Design review: a 67-residue minibinder against an HTH cro/C1-type domain-containing protein from Christensenella

Target sequence: MNEDSLEYIKKFVAQRVNELLTENEITNRKALSHLVGYNEHFISDLLCKKRSPYVVSIYDICEFFGITLEDFFRVDYSKDKTVASVMKLLVDQYKPEELSLLYDILSHVDKDSIITLLSSYRLYFESKKEDENKKI
Starting binder sequence: QSPELERRLAFLARQFRRKGLGRMTDDQLRALRRLYEAALRRGAEKVEALYYAYERVKAAERRRQRQ

The target is an HTH cro/C1-type domain-containing protein, a fold best known for binding DNA. The site combines a greasy patch with charged and polar surroundings. Target residues A31, L32, L35, V36, F64 and F65 supply most of the hydrophobic surface, D60 and E63 supply negative charge, and N24, N28 and H34 offer polar partners. I26, T27, G37, Y38 and G66 lie in loops.

The starting binder meets this site with helices 1 and 3. On helix 1, F11 lies against V36, E63 and F64, L12 covers L35, R14 forms a salt bridge with E63, and Q15 hydrogen-bonds to the backbone of V36. On helix 3, V47, L50 and Y51 cover the hydrophobic patch, while E48 hydrogen-bonds to N28. E45, in the loop before helix 3, reaches T27 and N28.

Structures and outcomes alike are computed, not measured: each verdict on binding is a prediction resting on a score of the modelled interface. Each design below is compared with the reference, meaning the best design so far, which at first is the starting binder.

1. The first design combined R7S, F11W and E45D. The calculation disfavored it, and the reference stayed in place. R7 had rested on G66 of the target, and S7 made no steady contact. D45 only grazed T27 and N28, where E45 had hydrogen-bonded. W11 kept the contacts of F11. The shorter side chains at 7 and 45 probably reached less of the target, though the three effects cannot be separated.

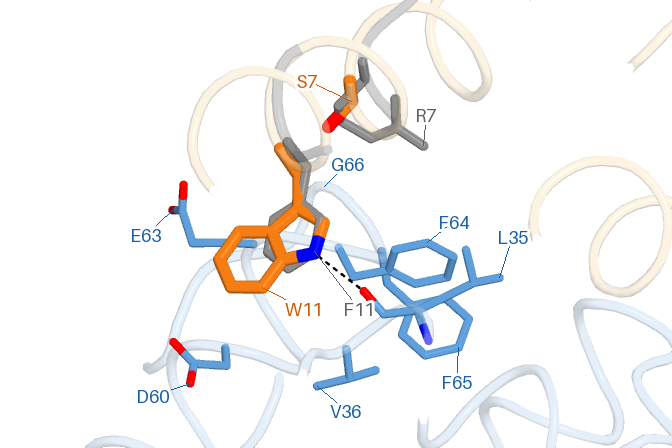
Close-up of F11W and R7S near target residues L35, V36, D60, E63, F64, F65 and G66, with the old side chains gray, the new ones orange and the target blue. Only one of the repeated predictions is pictured each time, with dashes for its possible hydrogen bonds; the text counts only contacts that most of the models share.

2. The next design carried R18S, E45Q and L50F. The modelled interface deteriorated sharply, so the reference was unchanged. In the reference, L50 on helix 3 sat against L35 and F64, E45 hydrogen-bonded around T27 and N28, and R18 lightly touched D60. The model found no reliable placement for the new binder, so its contacts cannot be read. Losing charge at 18 and 45 and adding bulk at 50 may each have contributed.

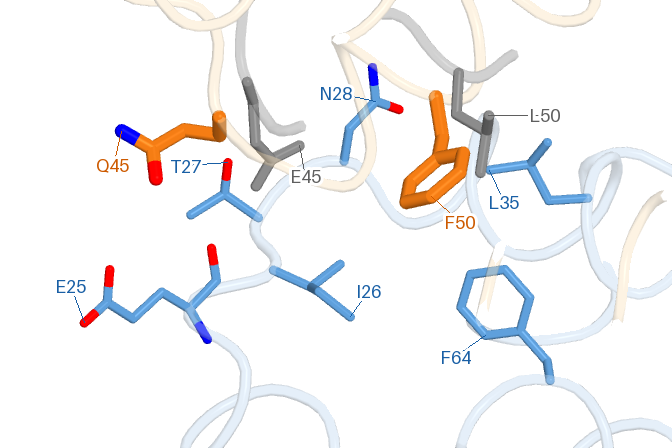
Close-up of E45Q and L50F with target residues E25, I26, T27, N28, L35 and F64.

3. This design paired R8E on helix 1 with E48K on helix 3. It was predicted to be strongly deleterious and was set aside. R8 had hydrogen-bonded to N24 and lain along F64, while E48 had hydrogen-bonded to N28. Both edits reversed a charge, and E8 added a negative one to a face that already meets the target's acidic residues, a plausible source of trouble. No trustworthy pose emerged to test that.

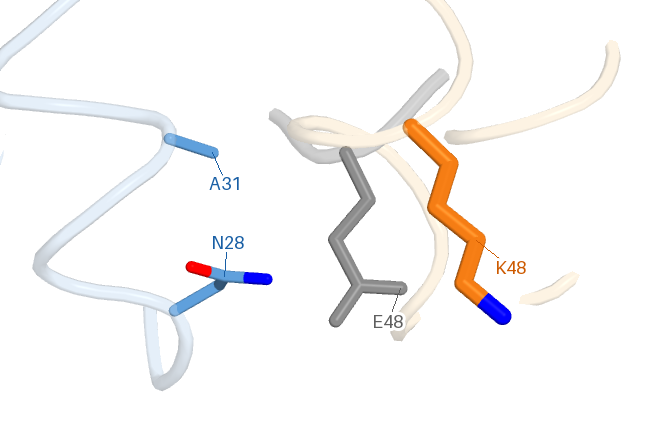
Close-up of E48K, laid onto the earlier design's pose, with target residues N28 and A31.

4. Here E4D, R8Q and E45Y were made together. The modelled interaction became much weaker, and the starting binder remained the reference. E4 had made only slight contact with N24, whereas R8 and E45 had both hydrogen-bonded to the target. Y45 gave up the negative charge of E45 for a bulky ring, which may have suited the loop contacts poorly. With no dependable pose, the contacts do not show which edit mattered.

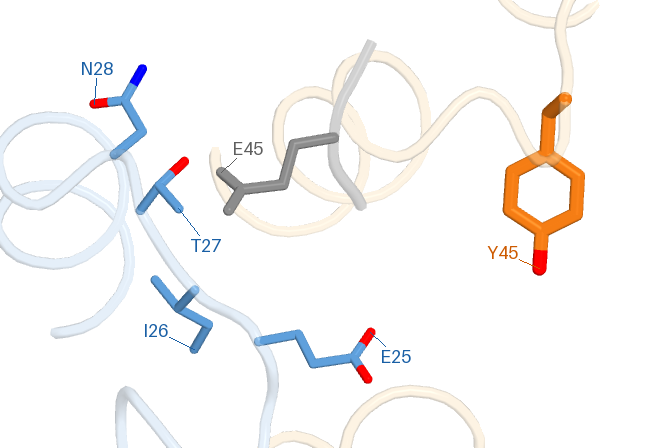
Close-up of E45Y, laid onto the earlier design's pose, with target residues E25, I26, T27 and N28.

5. Two helix 3 edits, E48D and Y51H, made up this design. It was favored by the calculation and became the new reference. D48 kept the hydrogen bond to N28. H51 stayed against A31, H34 and L35, as Y51 had, and added a hydrogen bond to H34. Elsewhere, K19 gained a hydrogen bond to the backbone of G37 and Y54 settled on L35, while E45 lost most of its loop contacts. The new polar contact at H34 may have helped, but the two edits were not tested apart.

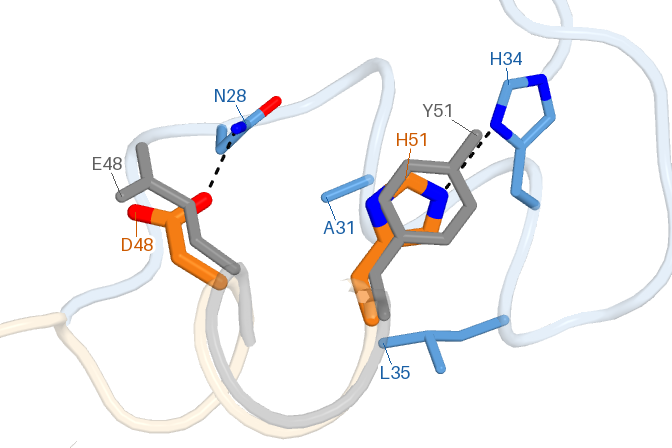
Close-up of Y51H and E48D with target residues N28, A31, H34 and L35.

6. Helix 1 took all three edits in this design: R7K, F11W and L12I. The predicted loss was large, and the reference held. K7 lost R7's hydrogen bond to the backbone of F64 and only brushed G66. I12 made much slighter contact with L35 than L12 had. W11 kept the contacts of F11 and added a hydrogen bond to the backbone of L35, yet Q15 and K19 lost theirs. Weaker cover over L35 is a likely part of the cost.

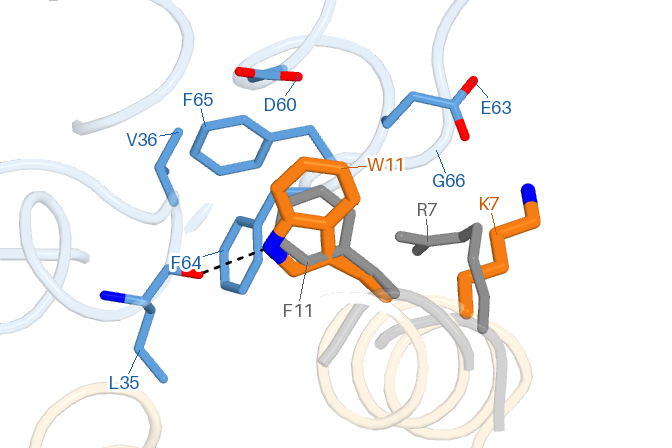
Close-up of F11W and R7K with target residues L35, V36, D60, E63, F64, F65 and G66.

7. This design joined R7Y to R14M. The modelled interface deteriorated, and the reference was retained. Y7 still made contact, resting on E63 and G66 and hydrogen-bonding to the backbone of E63. M14, however, lost the salt bridge that R14 had made with E63. An uncharged side chain cannot replace that attraction, which may explain the result, although L50 also lost its contact with F64.

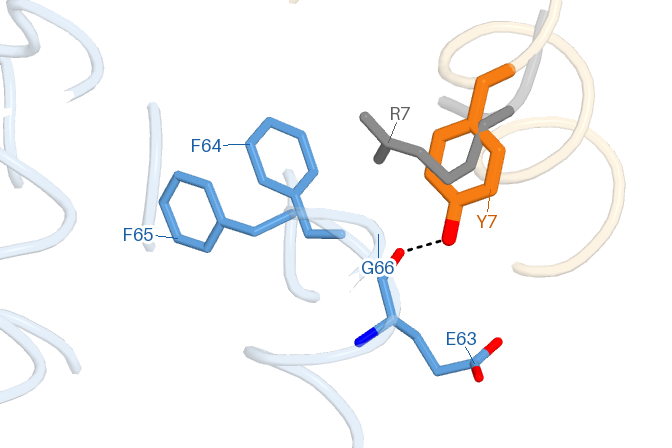
Close-up of R7Y with target residues E63, F64, F65 and G66.

8. Next came F11R, E45D and H51Y, the last restoring the starting residue. The design was predicted to be deleterious, leaving the reference as it was. R11 formed salt bridges with D60 and E63 but gave up F11's contact with F64. Y51 kept its neighbors but not the hydrogen bond to H34, and R18 lost its salt bridge with D60. New charge pairs at 11 apparently did not repay the other losses, though the blame cannot be divided.

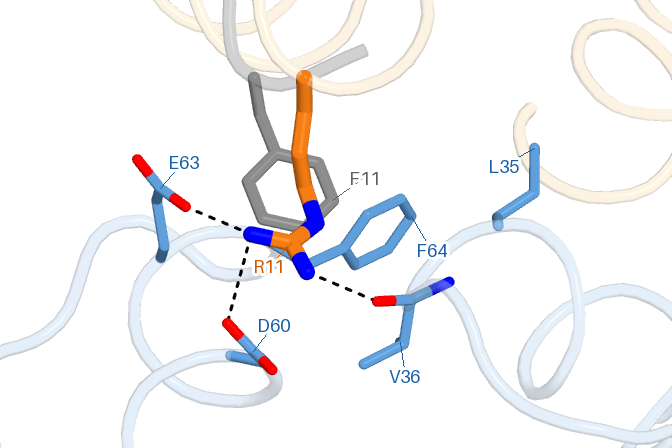
Close-up of F11R with target residues L35, V36, D60, E63 and F64.

9. The edits here were A38G on helix 2, E45K in the loop and Y54W on helix 3. The modelled interaction became stronger, and this design replaced the reference. The contacts barely explain why. W54 lay on L35 just as Y54 had, K45 made only faint contact with T27, and residue 38 did not touch the target before or after. K19 even lost its hydrogen bond to the backbone of G37. The larger aromatic surface of tryptophan may have helped, but no variant isolates it.

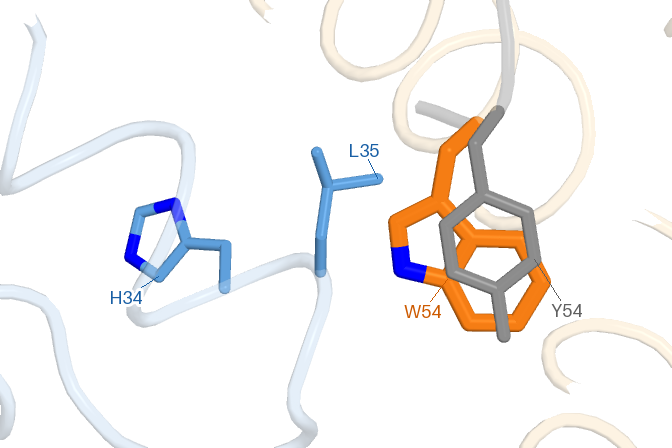
Close-up of Y54W with target residues H34 and L35.

10. F11W, L12V and R14N were combined on helix 1. The calculation disfavored the design by a wide margin, and it was not carried forward. W11 matched the contacts of F11 and added a hydrogen bond to the backbone of L35. V12, though, only skimmed L35, and N14 lost the salt bridge with E63. A smaller hydrophobic side chain and a missing charge are both plausible causes.

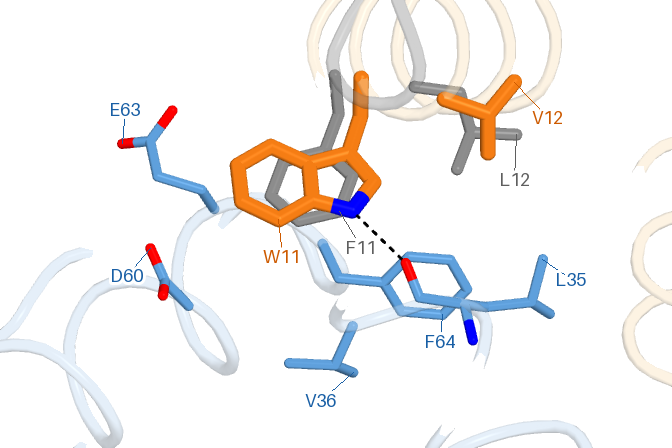
Close-up of F11W and L12V with target residues L35, V36, D60, E63 and F64.

11. This design held R8L, L21N and R30E. It was predicted to be neutral, so the reference did not change. L8 lay on F64 as R8 had in the reference, while residues 21 and 30 had no steady contact with the target in either version. Contact with an aromatic ring does not require a charge, which fits the lack of change.

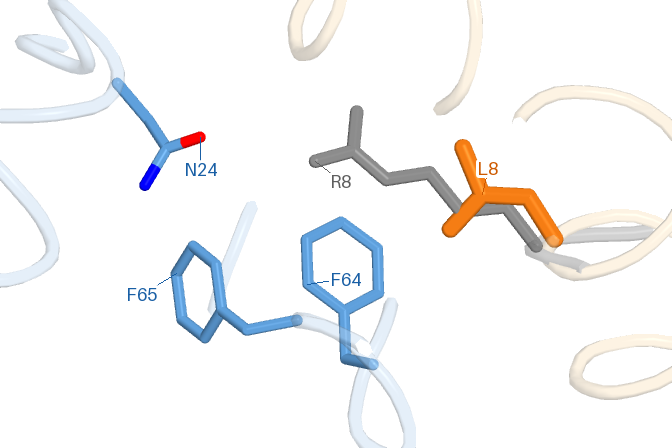
Close-up of R8L with target residues N24, F64 and F65.

12. R14K on helix 1 was made with Q28H on helix 2. The prediction was essentially level with the reference, which stayed. K14 kept the salt bridge with E63, as expected of another positively charged side chain, and residue 28 stayed clear of the target. V47 lost its contact with A31 without a visible penalty.

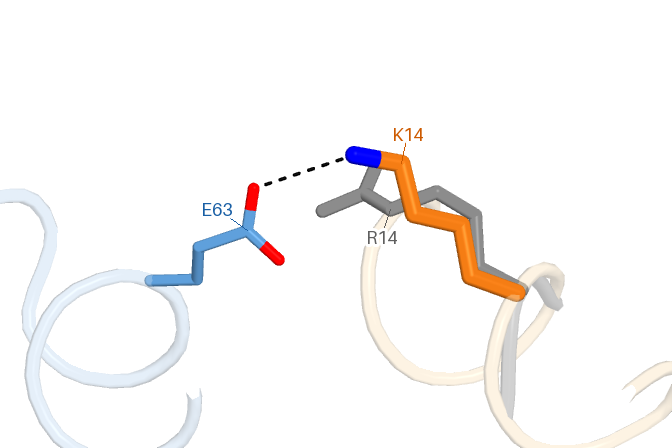
Close-up of R14K with target residue E63.

13. Q15E and R18I, both on helix 1, formed the next design. The modelled interface deteriorated severely, and the reference stood. Q15 had hydrogen-bonded to the backbone of V36, whereas E15 placed a negative charge close to D60. I18 gave up the salt bridge between R18 and D60. Repulsion and lost attraction around the same acidic residue probably worked together.

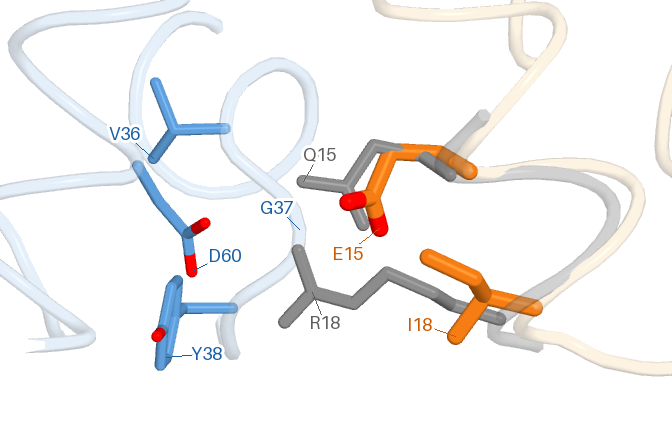
Close-up of Q15E and R18I with target residues V36, G37, Y38 and D60.

14. The edits were F11I, L50A and E55Y. A large loss was predicted, with nothing carried forward. F11 and L50 both sat against F64 in the reference, and both became smaller, so less hydrophobic cover is a reasonable suspicion. E55 had made only slight contact with H34. The new binder could not be placed reliably, so this remains untested.

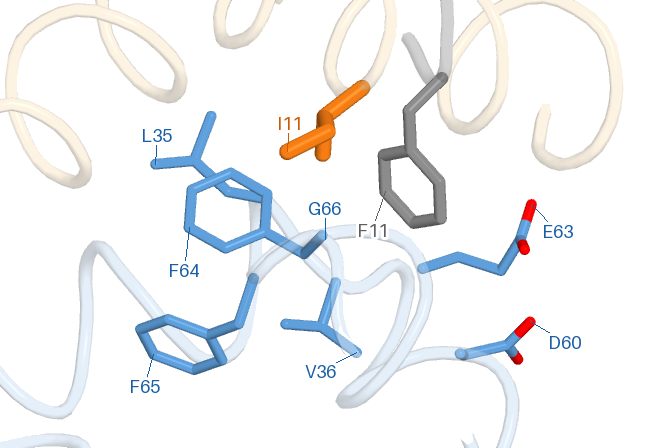
Close-up of F11I, laid onto the earlier design's pose, with target residues L35, V36, D60, E63, F64, F65 and G66.

15. F11M and D48M were tried as a pair. The modelled interaction grew far weaker, and the reference was kept. M11 lacks the aromatic ring of F11, and M48 cannot offer the charged, hydrogen-bonding group that D48 presented to N28. Either change could matter, but the model again gave no pose worth reading.

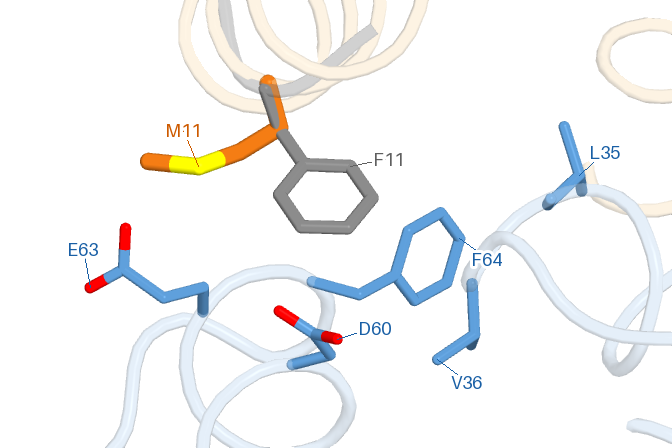
Close-up of F11M, laid onto the earlier design's pose, with target residues L35, V36, D60, E63 and F64.

16. A10R and Q15V were placed together on helix 1. The calculation saw no real difference, so the reference remained. V15 lost Q15's hydrogen bond to the backbone of V36 but rested against G37, and that hydrophobic contact may have compensated. Residue 10 had no steady contact in either version.

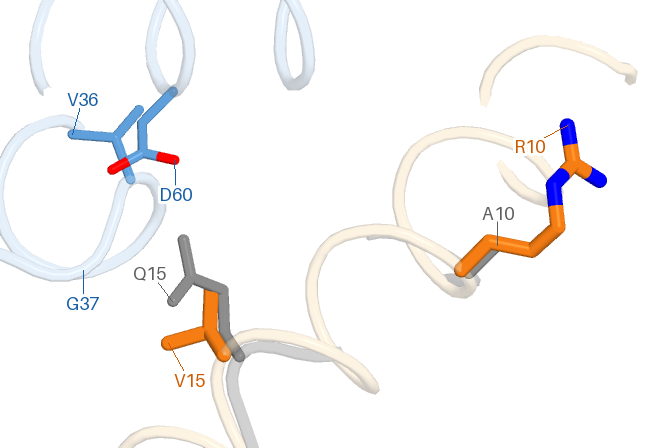
Close-up of Q15V and A10R with target residues V36, G37 and D60.

17. R14K returned, this time with L29A on helix 2. The design was again predicted to be neutral, and the reference was unaffected. The salt bridge to E63 survived with lysine, consistent with positive charge being the useful feature. Residue 29 did not contact the target before or after.

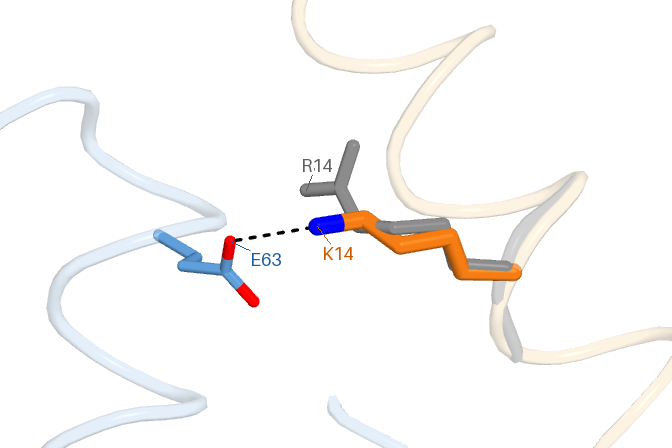
Close-up of R14K with target residue E63.

18. This design made R7T, L12I and L50Y. It was predicted to be strongly deleterious, and the reference was preserved. T7 lost the hydrogen bond to the backbone of F64 and only grazed G66. I12 barely met L35, and Y50 kept L35 but lost F64. Reduced hydrophobic contact at L35 and F64 probably contributed.

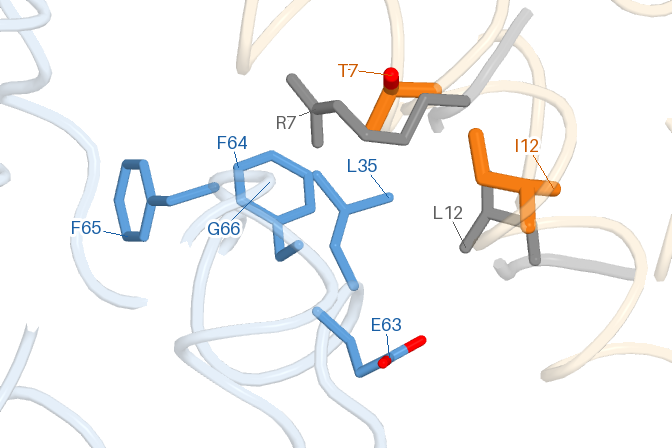
Close-up of R7T and L12I with target residues L35, E63, F64, F65 and G66.

19. The last design changed two neighbors on helix 3, L50F and H51L. The modelled interface became much worse, and the reference was left standing. F50 kept L35 but lost F64. L51 kept A31 but lost L35 and H34, including the hydrogen bond, which its nonpolar side chain cannot make. L12 also came away from L35, so the damage appeared to reach helix 1.

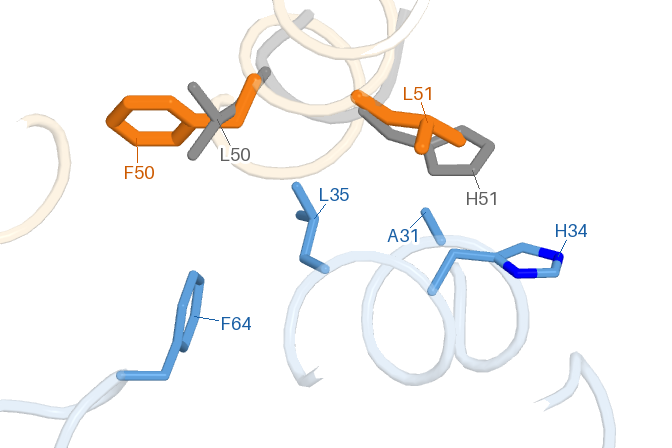
Close-up of H51L and L50F with target residues A31, H34, L35 and F64.

The overall best is the design from paragraph 9. It differs from the starting binder by A38G, E45K, E48D, Y51H and Y54W, and its interface is predicted with confidence to be better than the original.

Final binder sequence: QSPELERRLAFLARQFRRKGLGRMTDDQLRALRRLYEGALRRGAKKVDALHYAWERVKAAERRRQRQ

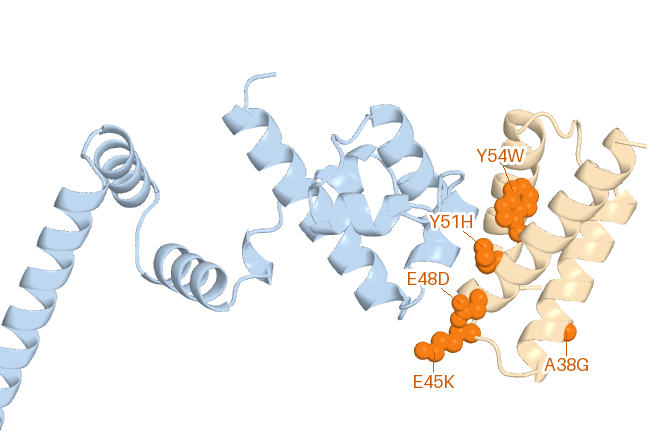
The whole final complex, with the target pale blue, the binder pale orange, and the side chains that differ from the start shown as orange spheres.

What this target wants from a binder, as far as the predictions show, is a hydrophobic core with matched charges around it. They favor F11 against V36 and F64, and leucine at 12 and 50 over L35, with L50 also reaching F64. Every replacement tried at these three positions sat in a losing design, though always alongside other edits. An aromatic residue at 54 suits L35, and tryptophan appeared in the best design.

Around that core, the predictions favor positive charge facing the target's acids. At 14, arginine or lysine can pair with E63, while the designs that lost this charge scored worse. R18 pairs with D60, and both designs replacing it fared badly in company. R7 is also best kept, with the same caution. Position 15 appears flexible, since valine was tolerated, but glutamate near D60 is best avoided. At 8, leucine was tolerated, whereas glutamate and glutamine appeared only in poor designs.

On helix 3, a short acidic side chain at 48 suits N28, and histidine at 51 suits H34 and its surroundings. Lysine or methionine at 48 and leucine at 51 are disfavored, again without isolated tests. Position 45 is the least settled: lysine came with an improvement but made little contact. Helix 2 offers little to gain at the interface, as its edited residues never made steady contact with the target.